Substitutions in a minibinder against a Tox-PL-2 domain protein

The target is a Tox-PL-2 domain-containing protein from Cyanobacteriota, or possibly one domain of it: MQEVLCLTNGADDSVIADLEEAIGNLVVRFPLLHCEECARTLKRWLKQRGIPGKLWRLSTQYDNEDFILSDRLEQQGCSETITENGVHYGVEVYGKIFDNLSRQGLSLEDWVQDFTSLSNQFTVEVIEEF

The starting design is an 86-residue minibinder: GKVRFILVSIIKGIIRGYLLEKENGRLRSLARTAVDKSDYKNLKDFLADFVKEAKVDPRDVSRVEVKDNALPPGEMLTLDLLEVLQ

A model of the two together, with the target as the first chain:
């Protein structure tokens, strides 16, 4: 099982760790409310290097839910909404989703569970594979 | 200026409350809670506790908006906090 996951992309663990560090350094440069720009920039950066990934979108379930709060930000003392339209983006690279809210990537499950909204219900979807 | 308001959702047996503040185009949460709906007999009792815990003057809260599963999708009930609490 491990061999299928590790070998399909040709990368080893040290290369992946270096990549994740570089991605973390890139994404934290984007301020709050700039998640889409962060995702576009990370996608471009990966494509230039031939690294595959997925663009994820998380949306509040209902039209009148315009705020999303993040537990990662709350732990840092930030209680501001991460969006003004109920939408947040992240980029998945080798099984971890990165966004502008922390250096480390998260599993899909942990990424989704980080968010709170008025209804606490979300639509989560891949909108592009590259 | 600052505008403060409370949003409440009552969905799947959970009441979630948020005291929000909008200032200069930015929205932040000043207080939040999530409780079992069965802990409260009515919305008034929940709001009284929430306002007390959040330490906000009810006169500074411009409105309360409530989303409930019983309402049509996308609809919210708007209430005056002072009227609810009296």
């Amino acid at each position: 099982m491990q061999e299928v996951l590790c070998l399909t992309n040709g990368a080893d663990d040290s290369v992946i760790a270096d990549l994740e560090e570089a991605i973390g350094n890139l994404v934290v440069r984007f301020p709050l409310l700039h998640c889409e720009e962060c995702a576009r920039t990370l996608k471009r950066w990966l494509k230039q290097r031939g690294i595959p990934g997925k663009l994820w979108r998380l949306s509040t379930q209902y039209d009148n839910e315009d705020f999303i709060l993040s537990d990662r930000l709350e732990q840092q003392g930030c209680s501001e909404t991460i969006t003004e339209n109920g939408v947040h983006y992240g980029v998945e690279v080798y099984g971890k989703i990165f966004d502008n809210l922390s250096r480390q990537g998260l599993s899909l499950e942990d990424w989704v569970q980080d968010f709170t909204s008025l209804s606490n219900q979300f639509t989560v979807e891949v909108i592009e594979e590259f | 200026g600052k505008v403060r308001f409370i949003l409440v959702s009552i969905i799947k047996g959970i009441i979630r409350g948020y005291l929000l503040e909008k200032e200069n185009g930015r929205l932040r949460s000043l207080a939040r809670t999530a409780v079992d709906k069965s802990d409260y007999k009515n919305l008034k009792d929940f709001l009284a506790d929430f306002v007390k815990e959040a330490k906000v003057d009810p006169r500074d809260v411009s409105r309360v908006e409530v989303k409930d599963n019983a309402l049509p999708p996308g609809e919210m009930l708007t209430l005056d906090l002072l009227e609810v609490l009296q």

The site consists mostly of target loops. Target F67, L69 and L118 offer a hydrophobic patch to the binder's sheet, with acidic D71, E74 and E80 nearby, while target S79 and T81 pair with the backbone of binder strand 3. All structures and effects on binding here are computational predictions, and none has been measured. Each trial is compared with the parent sequence, meaning the best design so far.

1. Problem: What does L7P+N69E, in binder strand 1 and a loop, do to the design? Solution: It ranks higher and becomes the parent sequence. Where L7 rests against target F67, proline meets target L118. Position 69 has no lasting target contact before or after. The proline may fit the hydrophobic patch better, but neither substitution is tested alone.

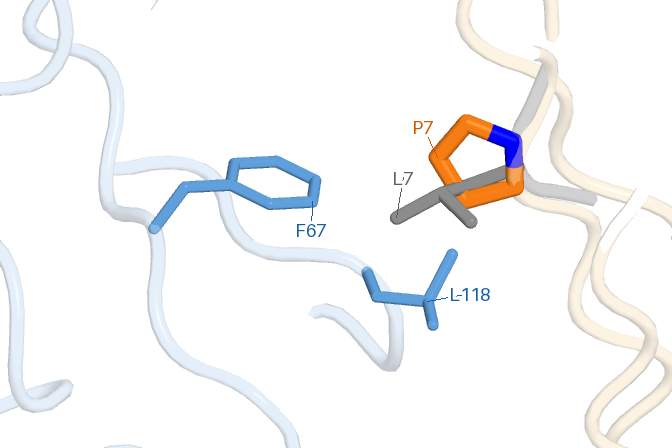
L7P beside target F67 and L118, with the old side chain gray, the new one orange and target residues blue. These views use one predicted model apiece and draw its polar contacts as dashes; a bond that most other predictions lack is treated as absent in the text.

2. Problem: How does S29T, which adds a methyl group in strand 3, fare? Solution: It ranks far lower. Threonine keeps serine's contact with target L69 and adds to its backbone hydrogen bonding with target S79. Elsewhere, binder P7 gains target F67, but contacts with target S117, N120 and Q121 are lost. The branched side chain may shift the sheet away from that loop.

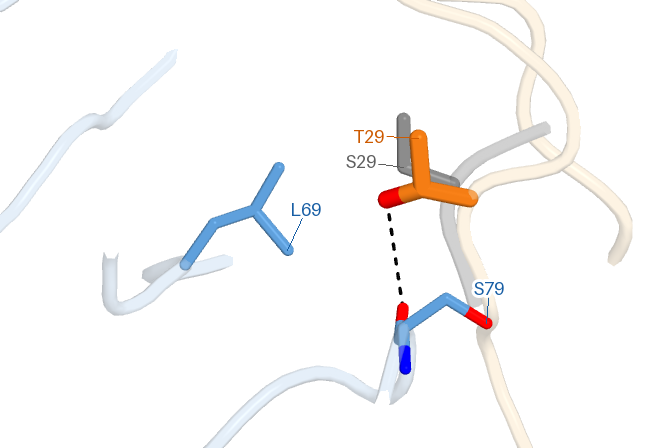
S29T with target L69 and S79.

3. Problem: What follows from R16K, which keeps the positive charge in strand 2? Solution: The variant ranks far lower. Arginine lies against target N120, whereas the lysine variant cannot be placed reliably on the target. Charge alone seems insufficient, and arginine's broad, flat tip may suit this polar loop.

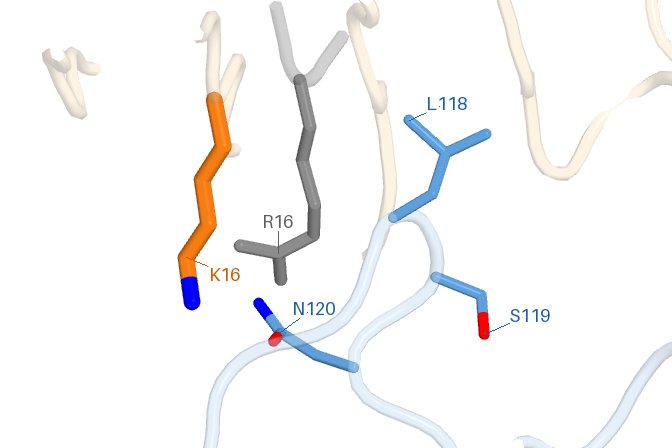
R16K with target L118, S119 and N120.

4. Problem: Where does R32E, a charge reversal in strand 3, rank? Solution: Far lower than the parent sequence. Arginine forms a salt bridge with target D71 and a hydrogen bond to target T116. Glutamate loses both and only grazes target L69, although binder P7 gains target F67. Repulsion from the acidic surface probably contributes.

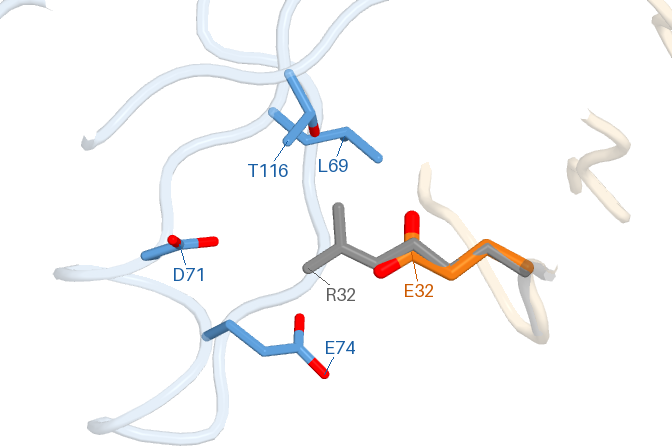
R32E with target L69, D71, E74 and T116.

5. Problem: How does the uncharged R32V do at the same position? Solution: It ranks lower. Valine gives up arginine's polar bonds and makes no consistent target contact. The milder drop fits the idea that valine only removes an attraction, while glutamate also adds repulsion.

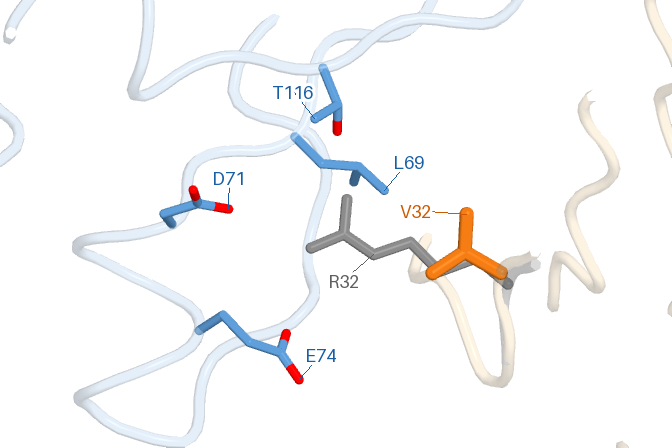
R32V with target L69, D71, E74 and T116.

6. Problem: What happens with G25Y, in the loop before strand 3? Solution: The design ranks far lower. Glycine just brushes target E84, and with tyrosine the binder's placement is uncertain. That faint contact explains little, but the turn may need backbone angles that glycine adopts most easily.

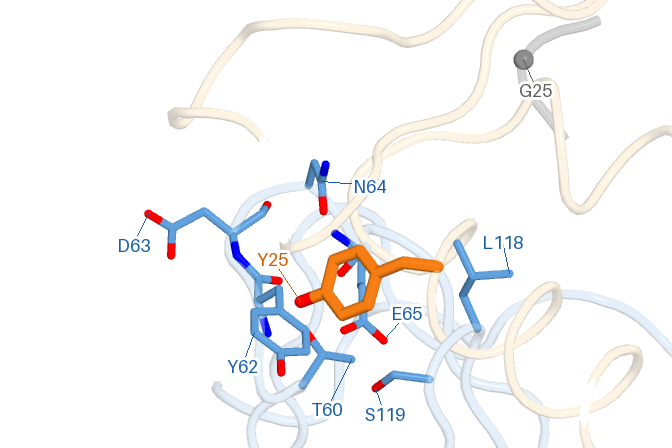
G25Y laid onto the parent sequence's pose, with target residues including Y62, N64 and L118.

7. Problem: How does I11L+E75Y, in strand 1 and a loop, compare? Solution: The pair ranks far lower. In the parent sequence, I11 touches target S119 and E75 skims target N64, but the variant has no dependable docked structure. The reshaped side chain, the exchange of an acid for a ring, or both could be responsible.

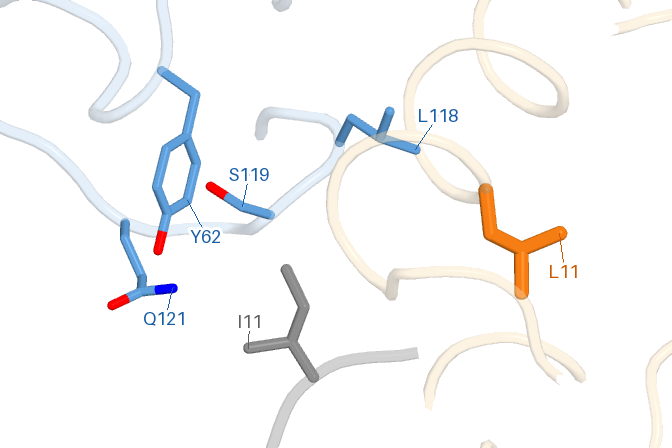
I11L laid onto the parent sequence's pose, with target Y62, L118, S119 and Q121.

8. Problem: What is the effect of Y18H, in strand 2? Solution: Histidine ranks far lower. Tyrosine nestles among target F67, L69, S117 and L118 and hydrogen-bonds to the S117 backbone. With histidine, no clear binding arrangement is predicted. A smaller, more polar ring probably covers this hydrophobic patch poorly.

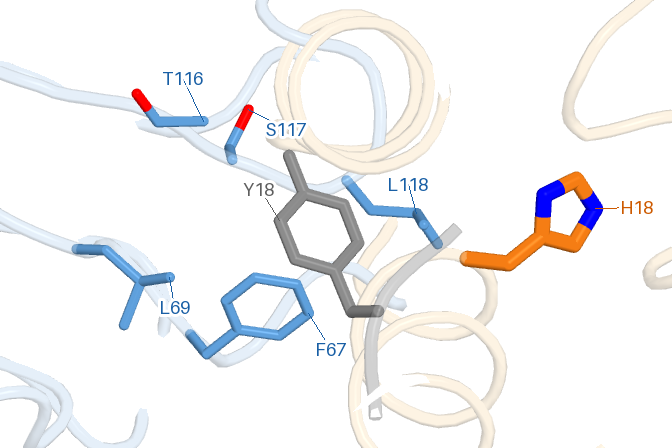
Y18H laid onto the parent sequence's pose, with target F67, L69 and T116 to L118.

9. Problem: What is the effect of Y18F, which removes the hydroxyl? Solution: Phenylalanine ranks far higher and is carried forward. The hydrogen bond to target S117 goes, but the ring keeps its neighbors and adds target T116, while binder R32 reaches target L69. This pocket appears to prefer a nonpolar ring, perhaps because burying the hydroxyl costs more than its hydrogen bond repays.

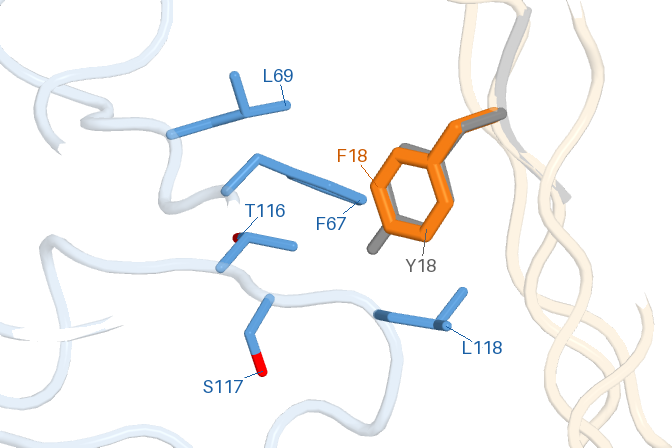
Y18F with target F67, L69 and T116 to L118.

10. Problem: What does the charge reversal D36K do in strand 3? Solution: The ranking hardly moves, and the parent sequence stays. Neither side chain engages the target steadily, which probably explains the tolerance. A new hydrogen bond from binder R16 to the target S119 backbone brings no evident gain.

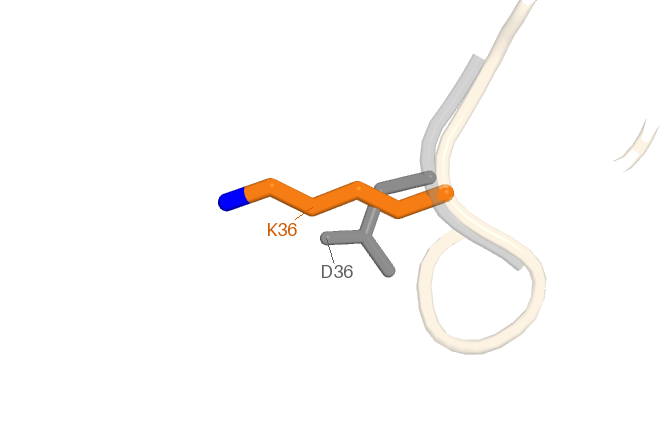
D36K, with no target residue close enough to be drawn.

11. Problem: How does L27F+R28K, at adjacent positions in strand 3, fare? Solution: It ranks far lower. Position 27 keeps its backbone bond to target T81, but its packing moves from T81 to target F67 and E84. Lysine, like arginine, touches target S79 and E80. Binder F5 and R16 gain contacts, while binder S9, I11 and K12 lose links to target L118, S119 and Q121, respectively. The sheet may settle less favorably, though neither substitution can be singled out.

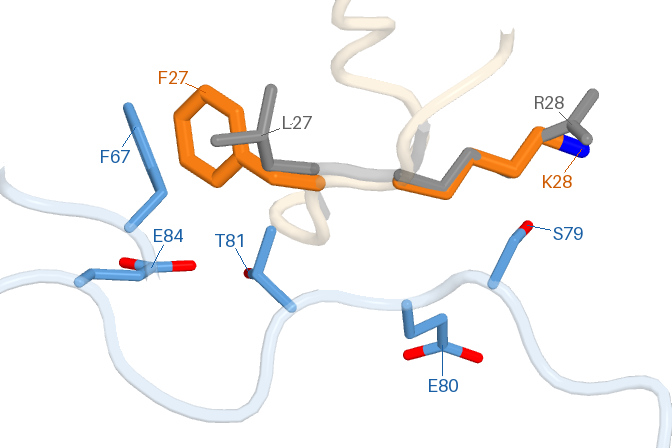
L27F+R28K with target F67, S79, E80, T81 and E84.

12. Problem: Where does I11V+M76F, in strand 1 and a loop, land? Solution: It ranks about level and is not kept. Valine retains isoleucine's contact with target S119 and trades target Y62 for Q121. Phenylalanine leans on target N64 as methionine does. Both substitutions may be tolerated, or their effects may cancel.

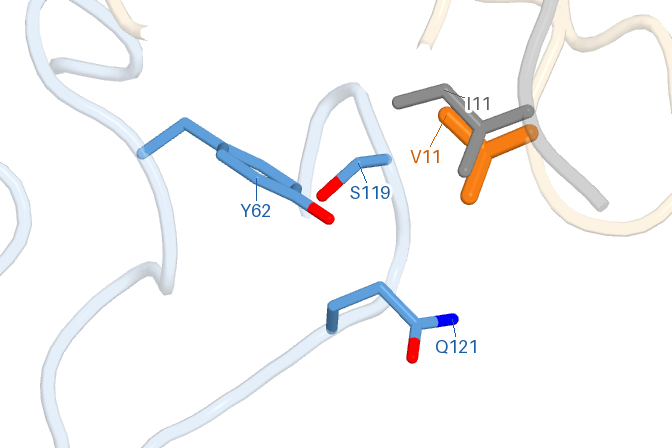
I11V with target Y62, S119 and Q121.

13. Problem: What comes of R26K, in strand 3? Solution: It ranks much the same, so arginine stays. The salt bridge with target E80 dwindles to a glancing contact. That bridge seems to contribute little, as is common when water competes for the charges.

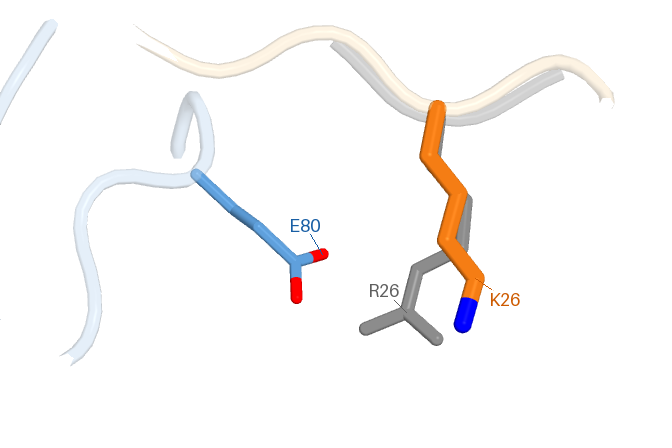
R26K with target E80.

14. Problem: How does S29W, which puts a large ring on strand 3, compare? Solution: Tryptophan ranks lower. It preserves serine's contacts and adds packing against target E74 and S79, but binder I11, K12 and F18 lose touch with target Y62, Q121 and S117, respectively. As with threonine, local gains seem to cost contacts elsewhere. Size alone is no explanation, since the smaller threonine does more harm.

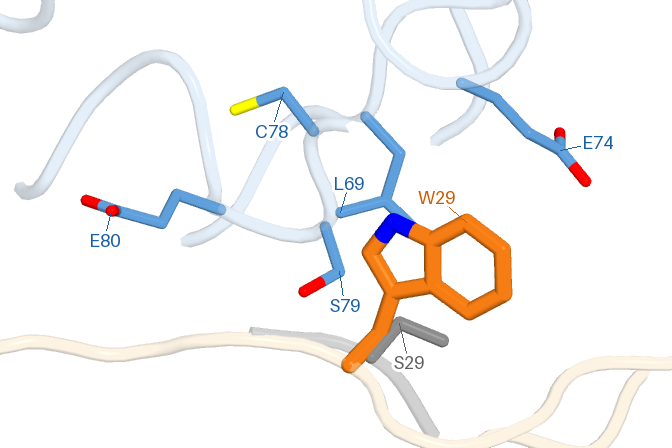
S29W with target L69, E74 and C78 to E80.

15. Problem: What happens with K67I, which removes a charge from strand 4? Solution: The variant ranks higher and becomes the parent sequence. Isoleucine keeps lysine's contacts with target E65 and L118, giving up target Y62 and a hydrogen bond to target N64. Binder R16 gains a bond to the target S119 backbone as binder I11 leaves S119. Binder R32 leaves target L69 and D71 and now pairs with target E74. A nonpolar side chain may suit target L118 better, though these mixed changes do not settle the cause.

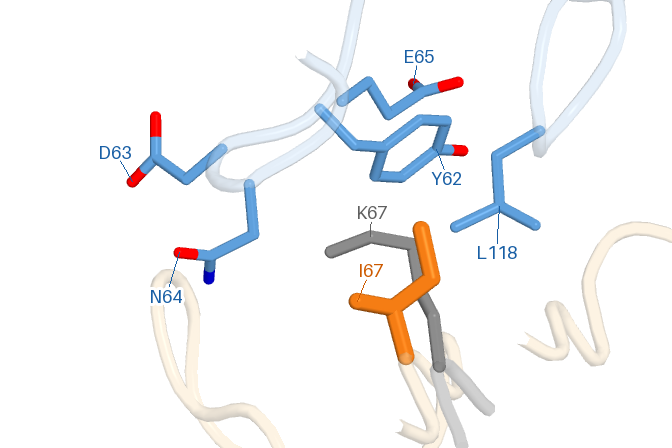
K67I with target Y62 to E65 and L118.

16. Problem: What does S9I, a polar-to-nonpolar substitution in strand 1, do? Solution: It ranks lower, so serine stays. Isoleucine touches target Y62, L118 and S119 but cannot make serine's hydrogen bond to the L118 backbone. Binder K12 also loses target Q121, and binder R16 its bond to target S119. The small hydroxyl side chain probably helps hold this target loop against the sheet.

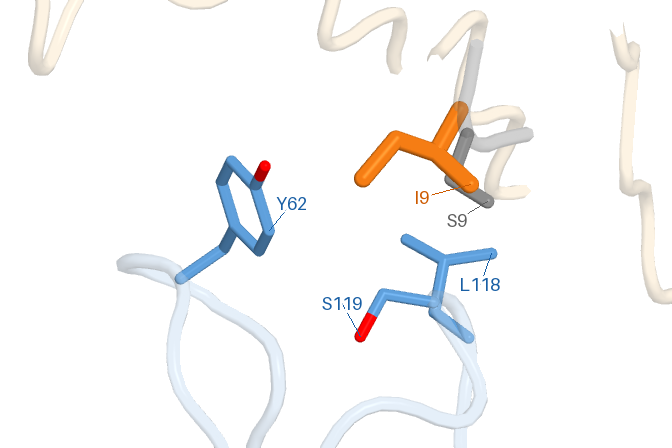
S9I with target Y62, L118 and S119.

The best design overall carries L7P+Y18F+K67I+N69E and ranks far higher than the start in predicted binding: GKVRFIPVSIIKGIIRGFLLEKENGRLRSLARTAVDKSDYKNLKDFLADFVKEAKVDPRDVSRVEVIDEALPPGEMLTLDLLEVLQ

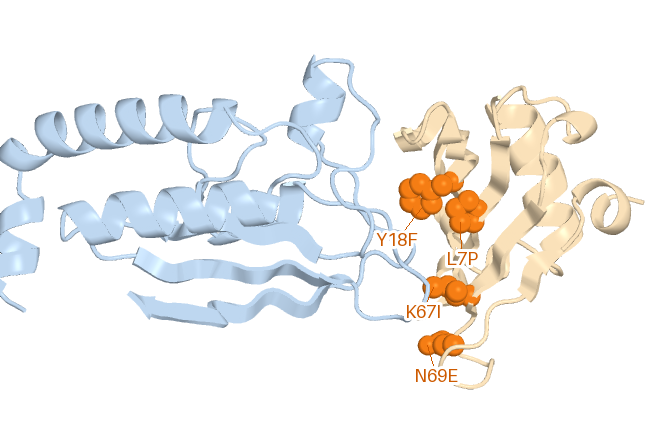
The final complex, with the target pale blue, the binder pale orange and side chains that differ from the start as orange spheres.

Against this target, the predictions favor a nonpolar center: binder F18 among target F67, L69 and L118, flanked by binder P7, L20 and I67. The evidence for P7 comes only together with E69, and L20 is untested. Around that center they favor serine at binder position 9 and arginine at 16, bonded to the target backbone at L118 and S119, and arginine at 32 facing the target's acids. Binder L27 and S29 supply backbone pairing with target T81 and S79, while positions 26 and 36 tolerate lysine.

The predictions disfavor histidine at binder position 18, lysine at 16, glutamate or valine at 32, tyrosine at 25 and the larger side chains tried at 9 and 29, as well as I11L+E75Y and L27F+R28K. Extra local contacts tend not to pay when they loosen the modelled hold on the target loop from S117 to Q121.